Student: The target is an HTH merR-type domain-containing protein from a Verrucomicrobiota bacterium.

Target sequence: MLAFRVATDLAISDVARVFGLRTSAIRYYERIGILPPPVRKNGQRRYEKSVLFQLAVMQRARESGFTLDEIRELFFGFRSATRPPKRWHALSERKIAELRIRMKRLKLMETLLKQMQDCRCNALEECGEKLLSGSSRKRIHTRLD

Starting minibinder: NDDDREAEIARRRERAKDGIVLLMEADRRGELTPDVAREILRRGGATTDAFDEAFADGSTDPEEIRRVVDQIFVDKIFNLWLQ

The predicted pose of the binder on its target:
């Protein structure tokens, strides 16, 4: 049975440990406006539990390919908006389109590597000629968004 | 209605944040065992499935328990944000 009290504020080291971050990263996020300024008690930063939400969203969004500016846009609209889903939908639509382009490029890379694996050439030039002559003449799309 | 749904999502977010704080306190007290971790997960509104899978080998290392449960709650908070 668990009889612990839930603390109302957190030290910077407590927050950093939850997310596997250095305390310098927490201070950086404070400086650039992703985190609110903390209260100081006896010269020490104290963070409200709400910081756990902001950092959880930030960390997973970063891992998914969002930039810090995109994350700040989400937090800004989320905190003050009466309709945060609309801002989220607009950002997510843009990001999905970007992901589709990246997926095409990754699929092309996979295809080229598989074709090169089937090549029994002794020189890269010879393999390149076979890939170009044996495949359709479709243009490789290189645009990134 | 939409107000009731948003209130429920907010309650679930707060509950998950409380889970992280409870985990932190249990770790500080040297009381972080698998049974305590499962209780914390349940109180934070998470299932124990991912935890049980990760510790199926019987490990009881408090550092690994802390790391895994932290990640379960971080994932839960993120998923609640997506709703």
């Amino acid at each position: 049975m668990l009889a612990f009290r839930v603390a109302t504020d957190l030290a910077i080291s407590d927050v950093a440990r939850v997310f596997g971050l250095r305390t310098s990263a927490i201070r950086y996020y404070e400086r650039i406006g992703i985190l609110p300024p903390p209260v100081r008690k006896n010269g020490q930063r104290r963070y409200e539990k709400s910081v756990l939400f902001q950092l959880a969203v930030m960390q997973r969004a970063r891992e998914s390919g969002f930039t810090l500016d995109e994350i700040r846009e989400l937090f800004f609209g989320f905190r003050s908006a009466t309709r945060p889903p609309k801002r989220w939908h607009a950002l997510s639509e843009r990001k999905i389109a970007e992901l589709r382009i990246r997926m095409k490029r990754l699929k092309l890379m996979e295809t080229l590597l598989k074709q090169m694996q089937d090549c029994r050439c002794n020189a890269l030039e010879e393999c390149g000629e076979k890939l170009l002559s044996g495949s359709s003449r479709k243009r490789i799309h290189t645009r990134l968004d | 209605n939409d107000d009731d749904r948003e209130a429920e999502i907010a309650r679930r977010r707060e509950r998950a944040k409380d889970g992280i704080v409870l985990l932190m306190e249990a770790d500080r007290r040297g009381e972080l065992t698998p049974d305590v971790a499962r209780e914390i997960l349940r109180r934070g509104g998470a299932t124990t499935d991912a935890f049980d899978e990760a510790f199926a080998d019987g490990s009881t290392d408090p550092e690994e328990i802390r790391r895994v449960v932290d990640q379960i709650f971080v994932d839960k908070i993120f998923n609640l944000w997506l709703q």

Tutor: All structures and binding effects here are inferred by computation rather than measured.

Student: In the first trial, do I20R, R43V and F78E give the binder better affinity than the starting design, our initial reference?

Tutor: No, predicted affinity is far poorer, and no reliable binding pose emerges. The binder's Ile20 lay against the target's Val18 and Leu52, Arg43 hydrogen-bonded to the target's Leu2 backbone, and Phe78 rested on its Arg60. Putting charges in place of hydrophobic packing may be costly, but no single change can be blamed.

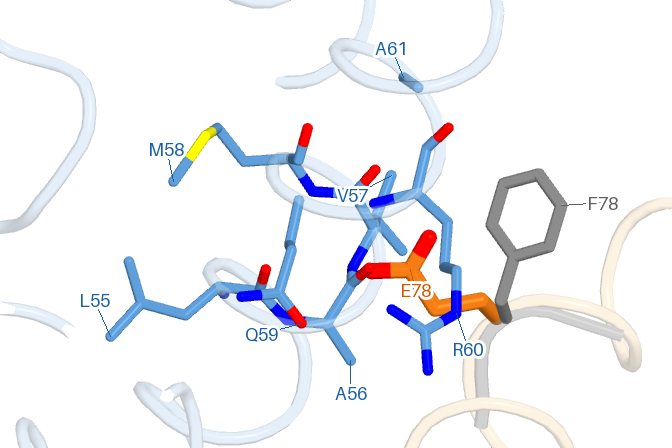
F78E laid onto the earlier design's pose near target Val57 and Arg60, with the old side chain gray, the new orange and target residues blue. Dashes in these pictures mark polar contacts in a single prediction; a bond that most other predictions lack is treated as absent in the text.

Student: With D70L, would the binder lose grip?

Tutor: No, its predicted grip tightens greatly, and this becomes the reference. In helix 4, Asp70 touched the target's Val18; leucine reaches Phe19 too. The binder's Leu23 and Met24 also gain contact with Val18. This hydrophobic patch probably prefers an uncharged neighbor, since burying a carboxylate means stripping away its water.

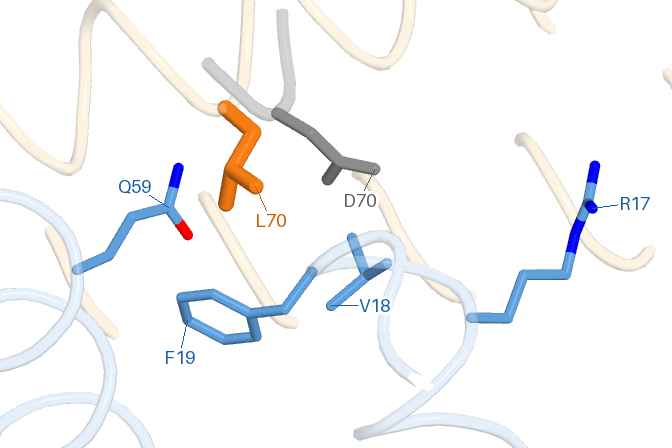
D70L with target Arg17, Val18, Phe19 and Gln59.

Student: How would E31H change engagement with the target?

Tutor: Modelled engagement is essentially unchanged, so the reference stays. The binder's loop residue Glu31 lies against the target's Phe4, which histidine only grazes. That contact seems dispensable.

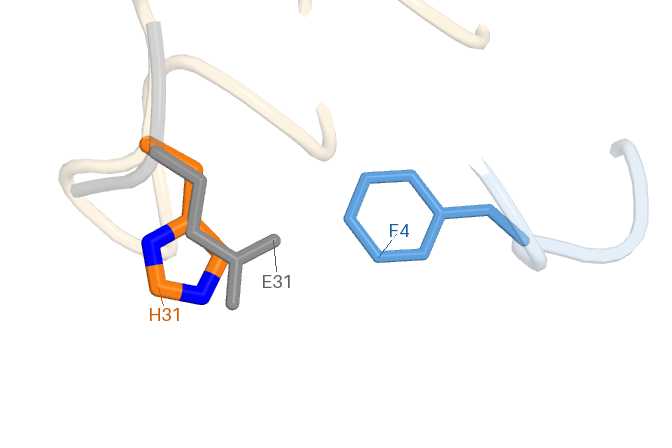
E31H beside target Phe4.

Student: How would you rate L82V for binding?

Tutor: Most likely neutral by prediction, and it isn't kept. Near the end of helix 4, Leu82 touches the target's Trp88. The shorter valine makes no lasting contact, while the binder's Gln71 gains a hydrogen bond to target Gln59.

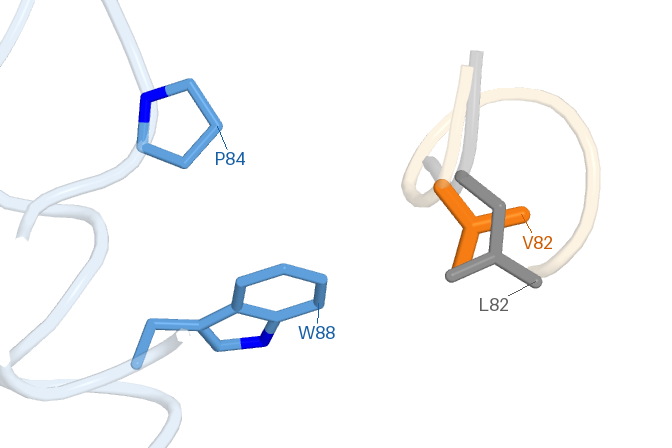
L82V with target Pro84 and Trp88.

Student: Do R5D, E6D and F78M improve affinity?

Tutor: No, computed affinity is about equal, so we keep the reference. In the binder, Asp5 removes a positive charge near the target's Arg83, and Asp6 forms a salt bridge with that arginine, which Glu6 only brushed. Met78 keeps phenylalanine's contacts with target Val57 and Arg60 and adds Trp88. These apparent gains bring no net benefit.

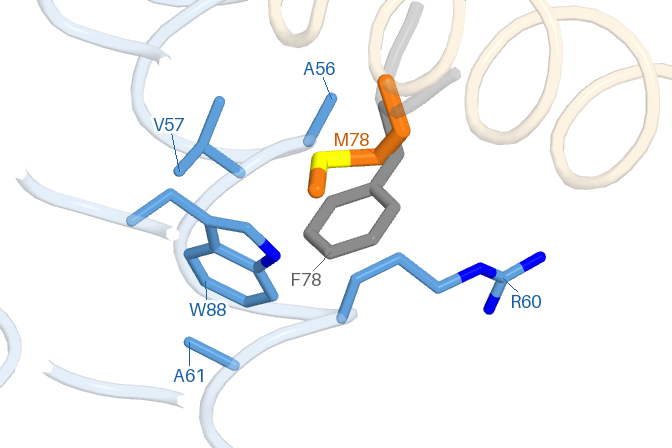
F78M with target Val57, Arg60 and Trp88.

Student: Would I20Y, E39I and L70V loosen the grip?

Tutor: Yes, the predicted grip loosens sharply, with no dependable pose, and they are dropped. The binder's Ile20 contacted target Val18 and Leu52, Glu39 contacted Leu2, and Leu70 contacted Val18 and Phe19. Tyrosine may be too bulky, or valine too short. Both sets that replace Ile20 fare badly, though neither isolates it.

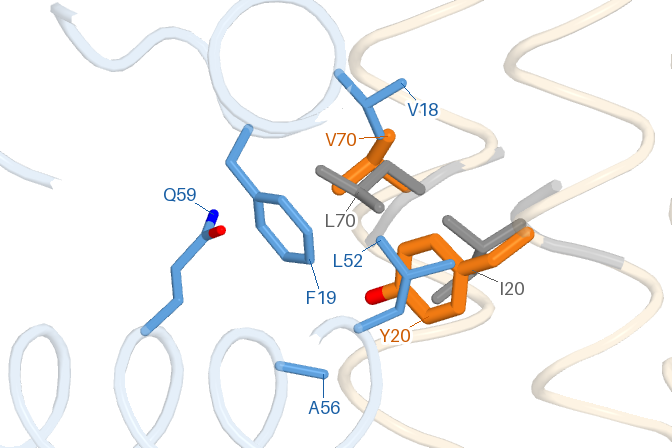
I20Y and L70V with target Val18, Phe19 and Leu52.

Student: What does A26Y do to engagement?

Tutor: It leaves predicted engagement about where it was and isn't retained. In helix 1, Ala26 touches the target's Phe4, whereas tyrosine settles on its Leu2. The larger ring seems merely to trade one contact for another.

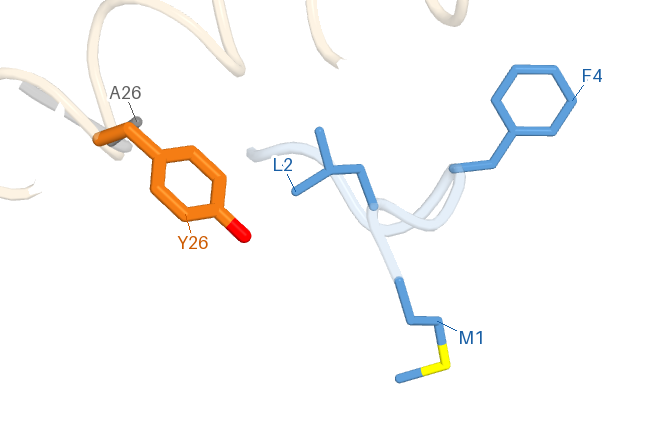
A26Y with target Met1, Leu2 and Phe4.

Student: What is your rating of R5W, K17Q and E63Q?

Tutor: Probably neutral for computed binding, so the reference stands. The binder's Trp5 makes no stable contact where arginine sat near target Arg83. Its Gln17 keeps target Lys49 but loses lysine's contacts with Leu52 and Phe53, and its Gln63 gives up a salt bridge to target Arg17. Relieving repulsion might offset those losses, or all may matter little.

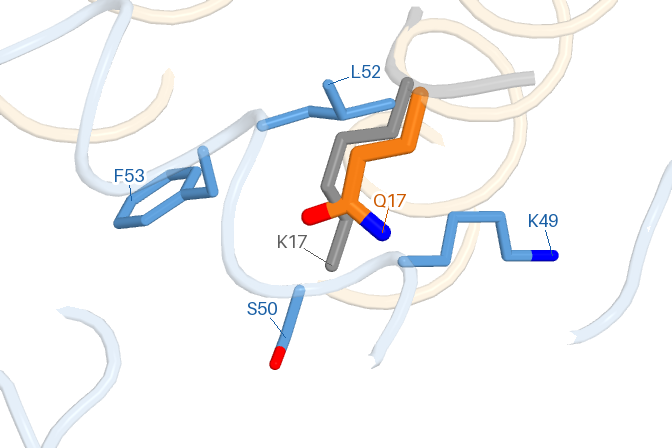
K17Q with target Lys49, Leu52 and Phe53.

Student: Does E63A alone give better affinity?

Tutor: No, predicted affinity is much the same, and it isn't adopted. Alanine in helix 4 loses glutamate's salt bridge to the target's Arg17, and the binder's Arg66 loses its hydrogen bond to that residue's backbone. Neither appears essential.

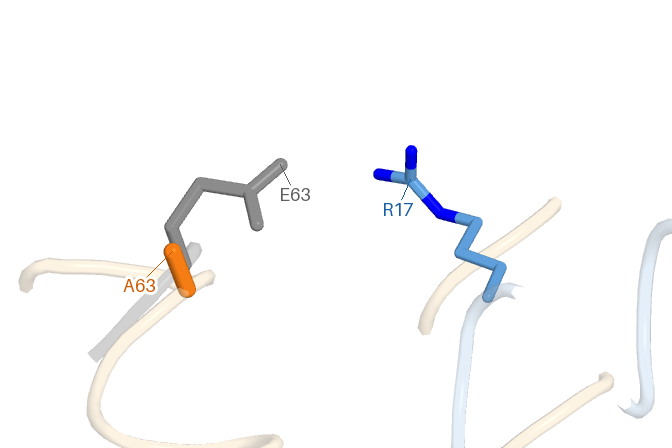
E63A beside target Arg17.

Student: Would the binder lose grip with K17M, D27L and L70Q?

Tutor: No, its modelled grip tightens, and all three enter the reference. The binder's Met17 keeps lysine's contacts with target Lys49, Leu52 and Phe53, without a positive charge beside Lys49. Leu27 trades aspartate's salt bridge to target Arg17 for a backbone hydrogen bond and packing against Arg17 and Val18. Gln70 gives up Val18, keeps Phe19 and hydrogen-bonds to target Gln59. The credit can't be divided, but position 70 evidently accepts an uncharged polar side chain.

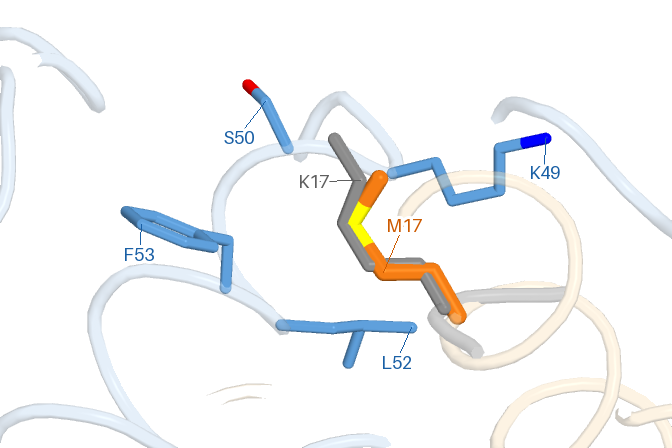
K17M with target Lys49, Leu52 and Phe53.

Student: How does E14D affect engagement?

Tutor: Computed engagement holds steady, and so does the reference. Either acid in helix 1 forms a salt bridge with the target's Lys49, so the shorter reach seems sufficient.

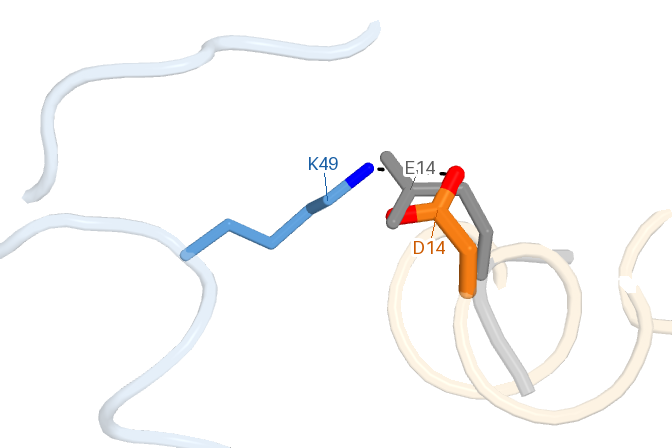
E14D beside target Lys49.

Student: How does L82K rate?

Tutor: Neutral for predicted binding, most likely, and it is set aside. In this reference, the binder's Leu82 has no lasting target contact to lose, and lysine only skims the target's Pro85.

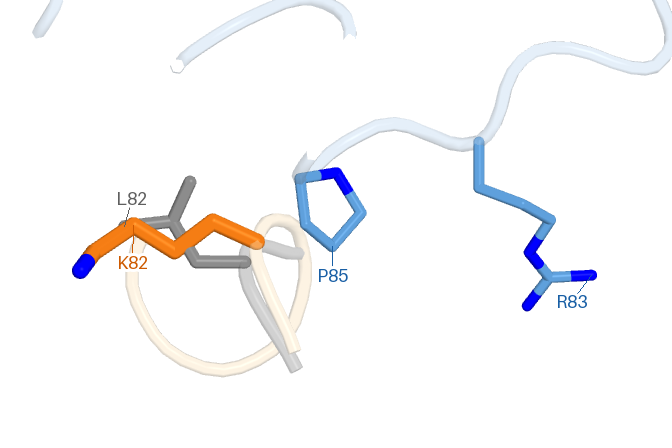
L82K with target Arg83 and Pro85.

Student: Does R29I raise affinity?

Tutor: No, expected affinity is about equal, so Arg29 stays in helix 1. Both side chains lie against the target's Phe4, suggesting that arginine's carbon chain serves as well as isoleucine. A salt bridge also appears between binder Glu6 and target Arg83, without evident benefit.

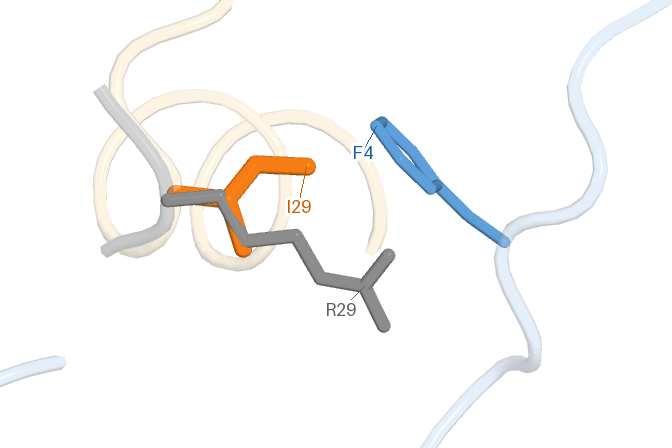
R29I beside target Phe4.

Student: Would M17Q, R43L and V74I cost the binder grip?

Tutor: No, its predicted grip stays about the same, and none is carried forward. The binder's Gln17 loses methionine's contacts with target Leu52 and Phe53, and Leu43 gives up arginine's hydrogen bond to the target's Leu2 backbone. Ile74 keeps valine's contacts with target Ala56 and Gln59, trading Arg60 for Phe19. Gains may balance losses, but Arg43 looks replaceable here.

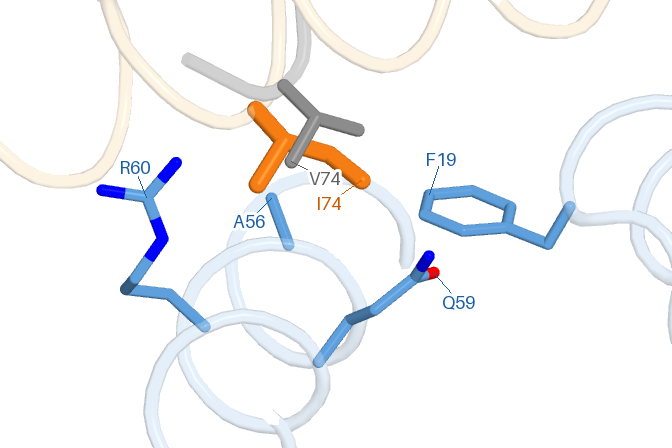
V74I with target Phe19, Ala56, Gln59 and Arg60.

Student: How would L82I alter engagement?

Tutor: It strengthens predicted engagement and joins the reference. The binder's Ile82 settles against the target's Trp88, where leucine had no stable contact, and binder Glu6 pairs with target Arg83. Isoleucine's shape may fit better, but the contacts don't fully explain the gain: losing Trp88 with valine cost nothing, and that salt bridge appeared with R29I too.

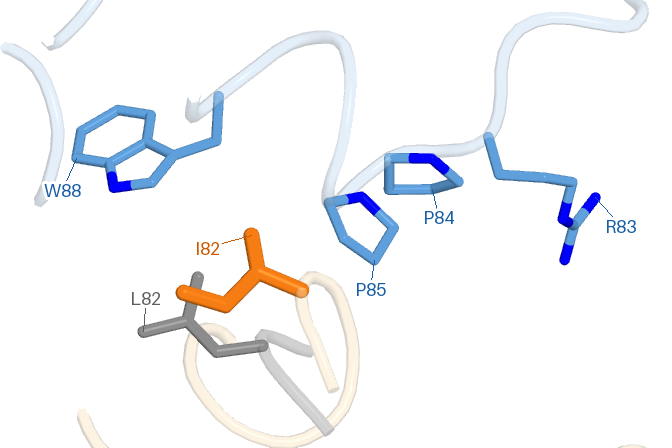
L82I with target Arg83, Pro84, Pro85 and Trp88.

Student: How would you judge Q71R?

Tutor: Most likely neutral in the predictions, so Gln71 remains. From helix 4, it hydrogen-bonds to the target's Gln59 and Glu63. Arginine forms a salt bridge with that glutamate but sits near the target's Arg60, so attraction and repulsion may cancel.

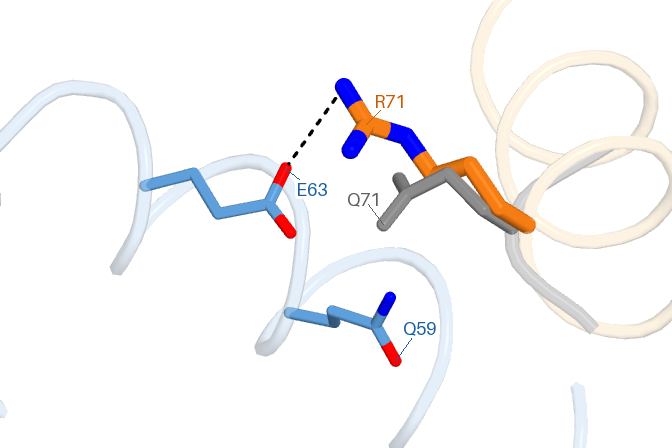
Q71R with target Gln59 and Glu63.

Student: Do D18A, R29N and I82P give better affinity than the reference?

Tutor: No, predicted affinity is far poorer, and they are discarded. The binder's Ala18 loses aspartate's salt bridge to target Lys49 and its packing on Val6, and binder Val21 and Leu22 lose Val6 as well. Asn29 loses target Phe4, and Pro82 loses Trp88. Proline can also disturb a helix, but the individual costs can't be separated.

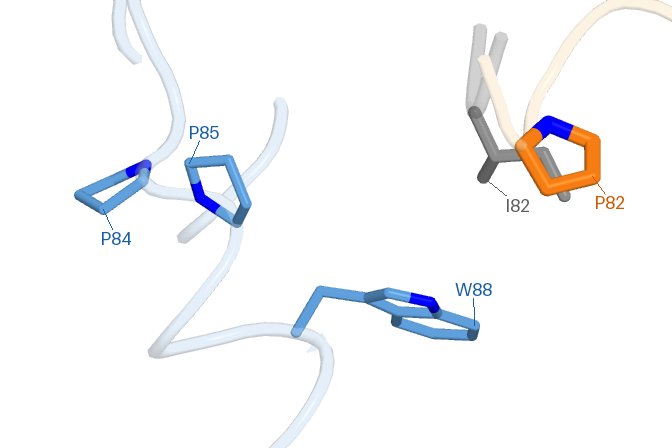
I82P with target Pro84, Pro85 and Trp88.

Student: Which design is best overall?

Tutor: The one carrying K17M, D27L, D70Q and L82I, predicted to bind far better than the start, with a confidently modelled interface.

Final sequence: NDDDREAEIARRRERAMDGIVLLMEALRRGELTPDVAREILRRGGATTDAFDEAFADGSTDPEEIRRVVQQIFVDKIFNLWIQ

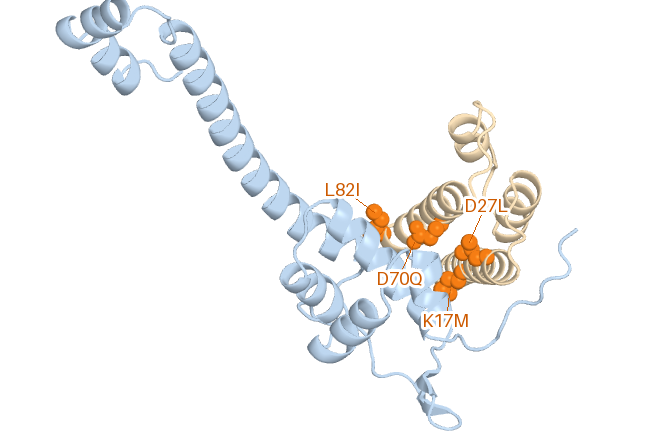
The final complex, with the target pale blue, the binder pale orange and side chains that differ from the start as orange spheres.

Student: What does this target want from a binder?

Tutor: The predictions favor broad hydrophobic packing from helices 1 and 4. The binder's Ile20, Leu23, Met24 and Leu27 gather around the target's Val18, while Val21 and Leu22 cover its Val6. Binder Met17, Ile77 and Trp81 meet target Phe53, and Phe78 and Ile82 meet Trp88. The clearest single gains come from replacing Asp70 with uncharged leucine, for which glutamine also serves in combination, and from isoleucine at 82.

Polar partners accompany that packing: binder acids at 14 and 18 face target Lys49, and glutamines at 70 and 71 reach target Gln59. Binder positions 26, 31 and 63 look tolerant, and extra salt bridges don't reliably help.

The predictions disfavor aspartate at 70. They also suggest avoiding charge or bulk at 20, glutamate at 78, loss of Asp18 and proline at 82, though each of those warnings rests on changes made together with others.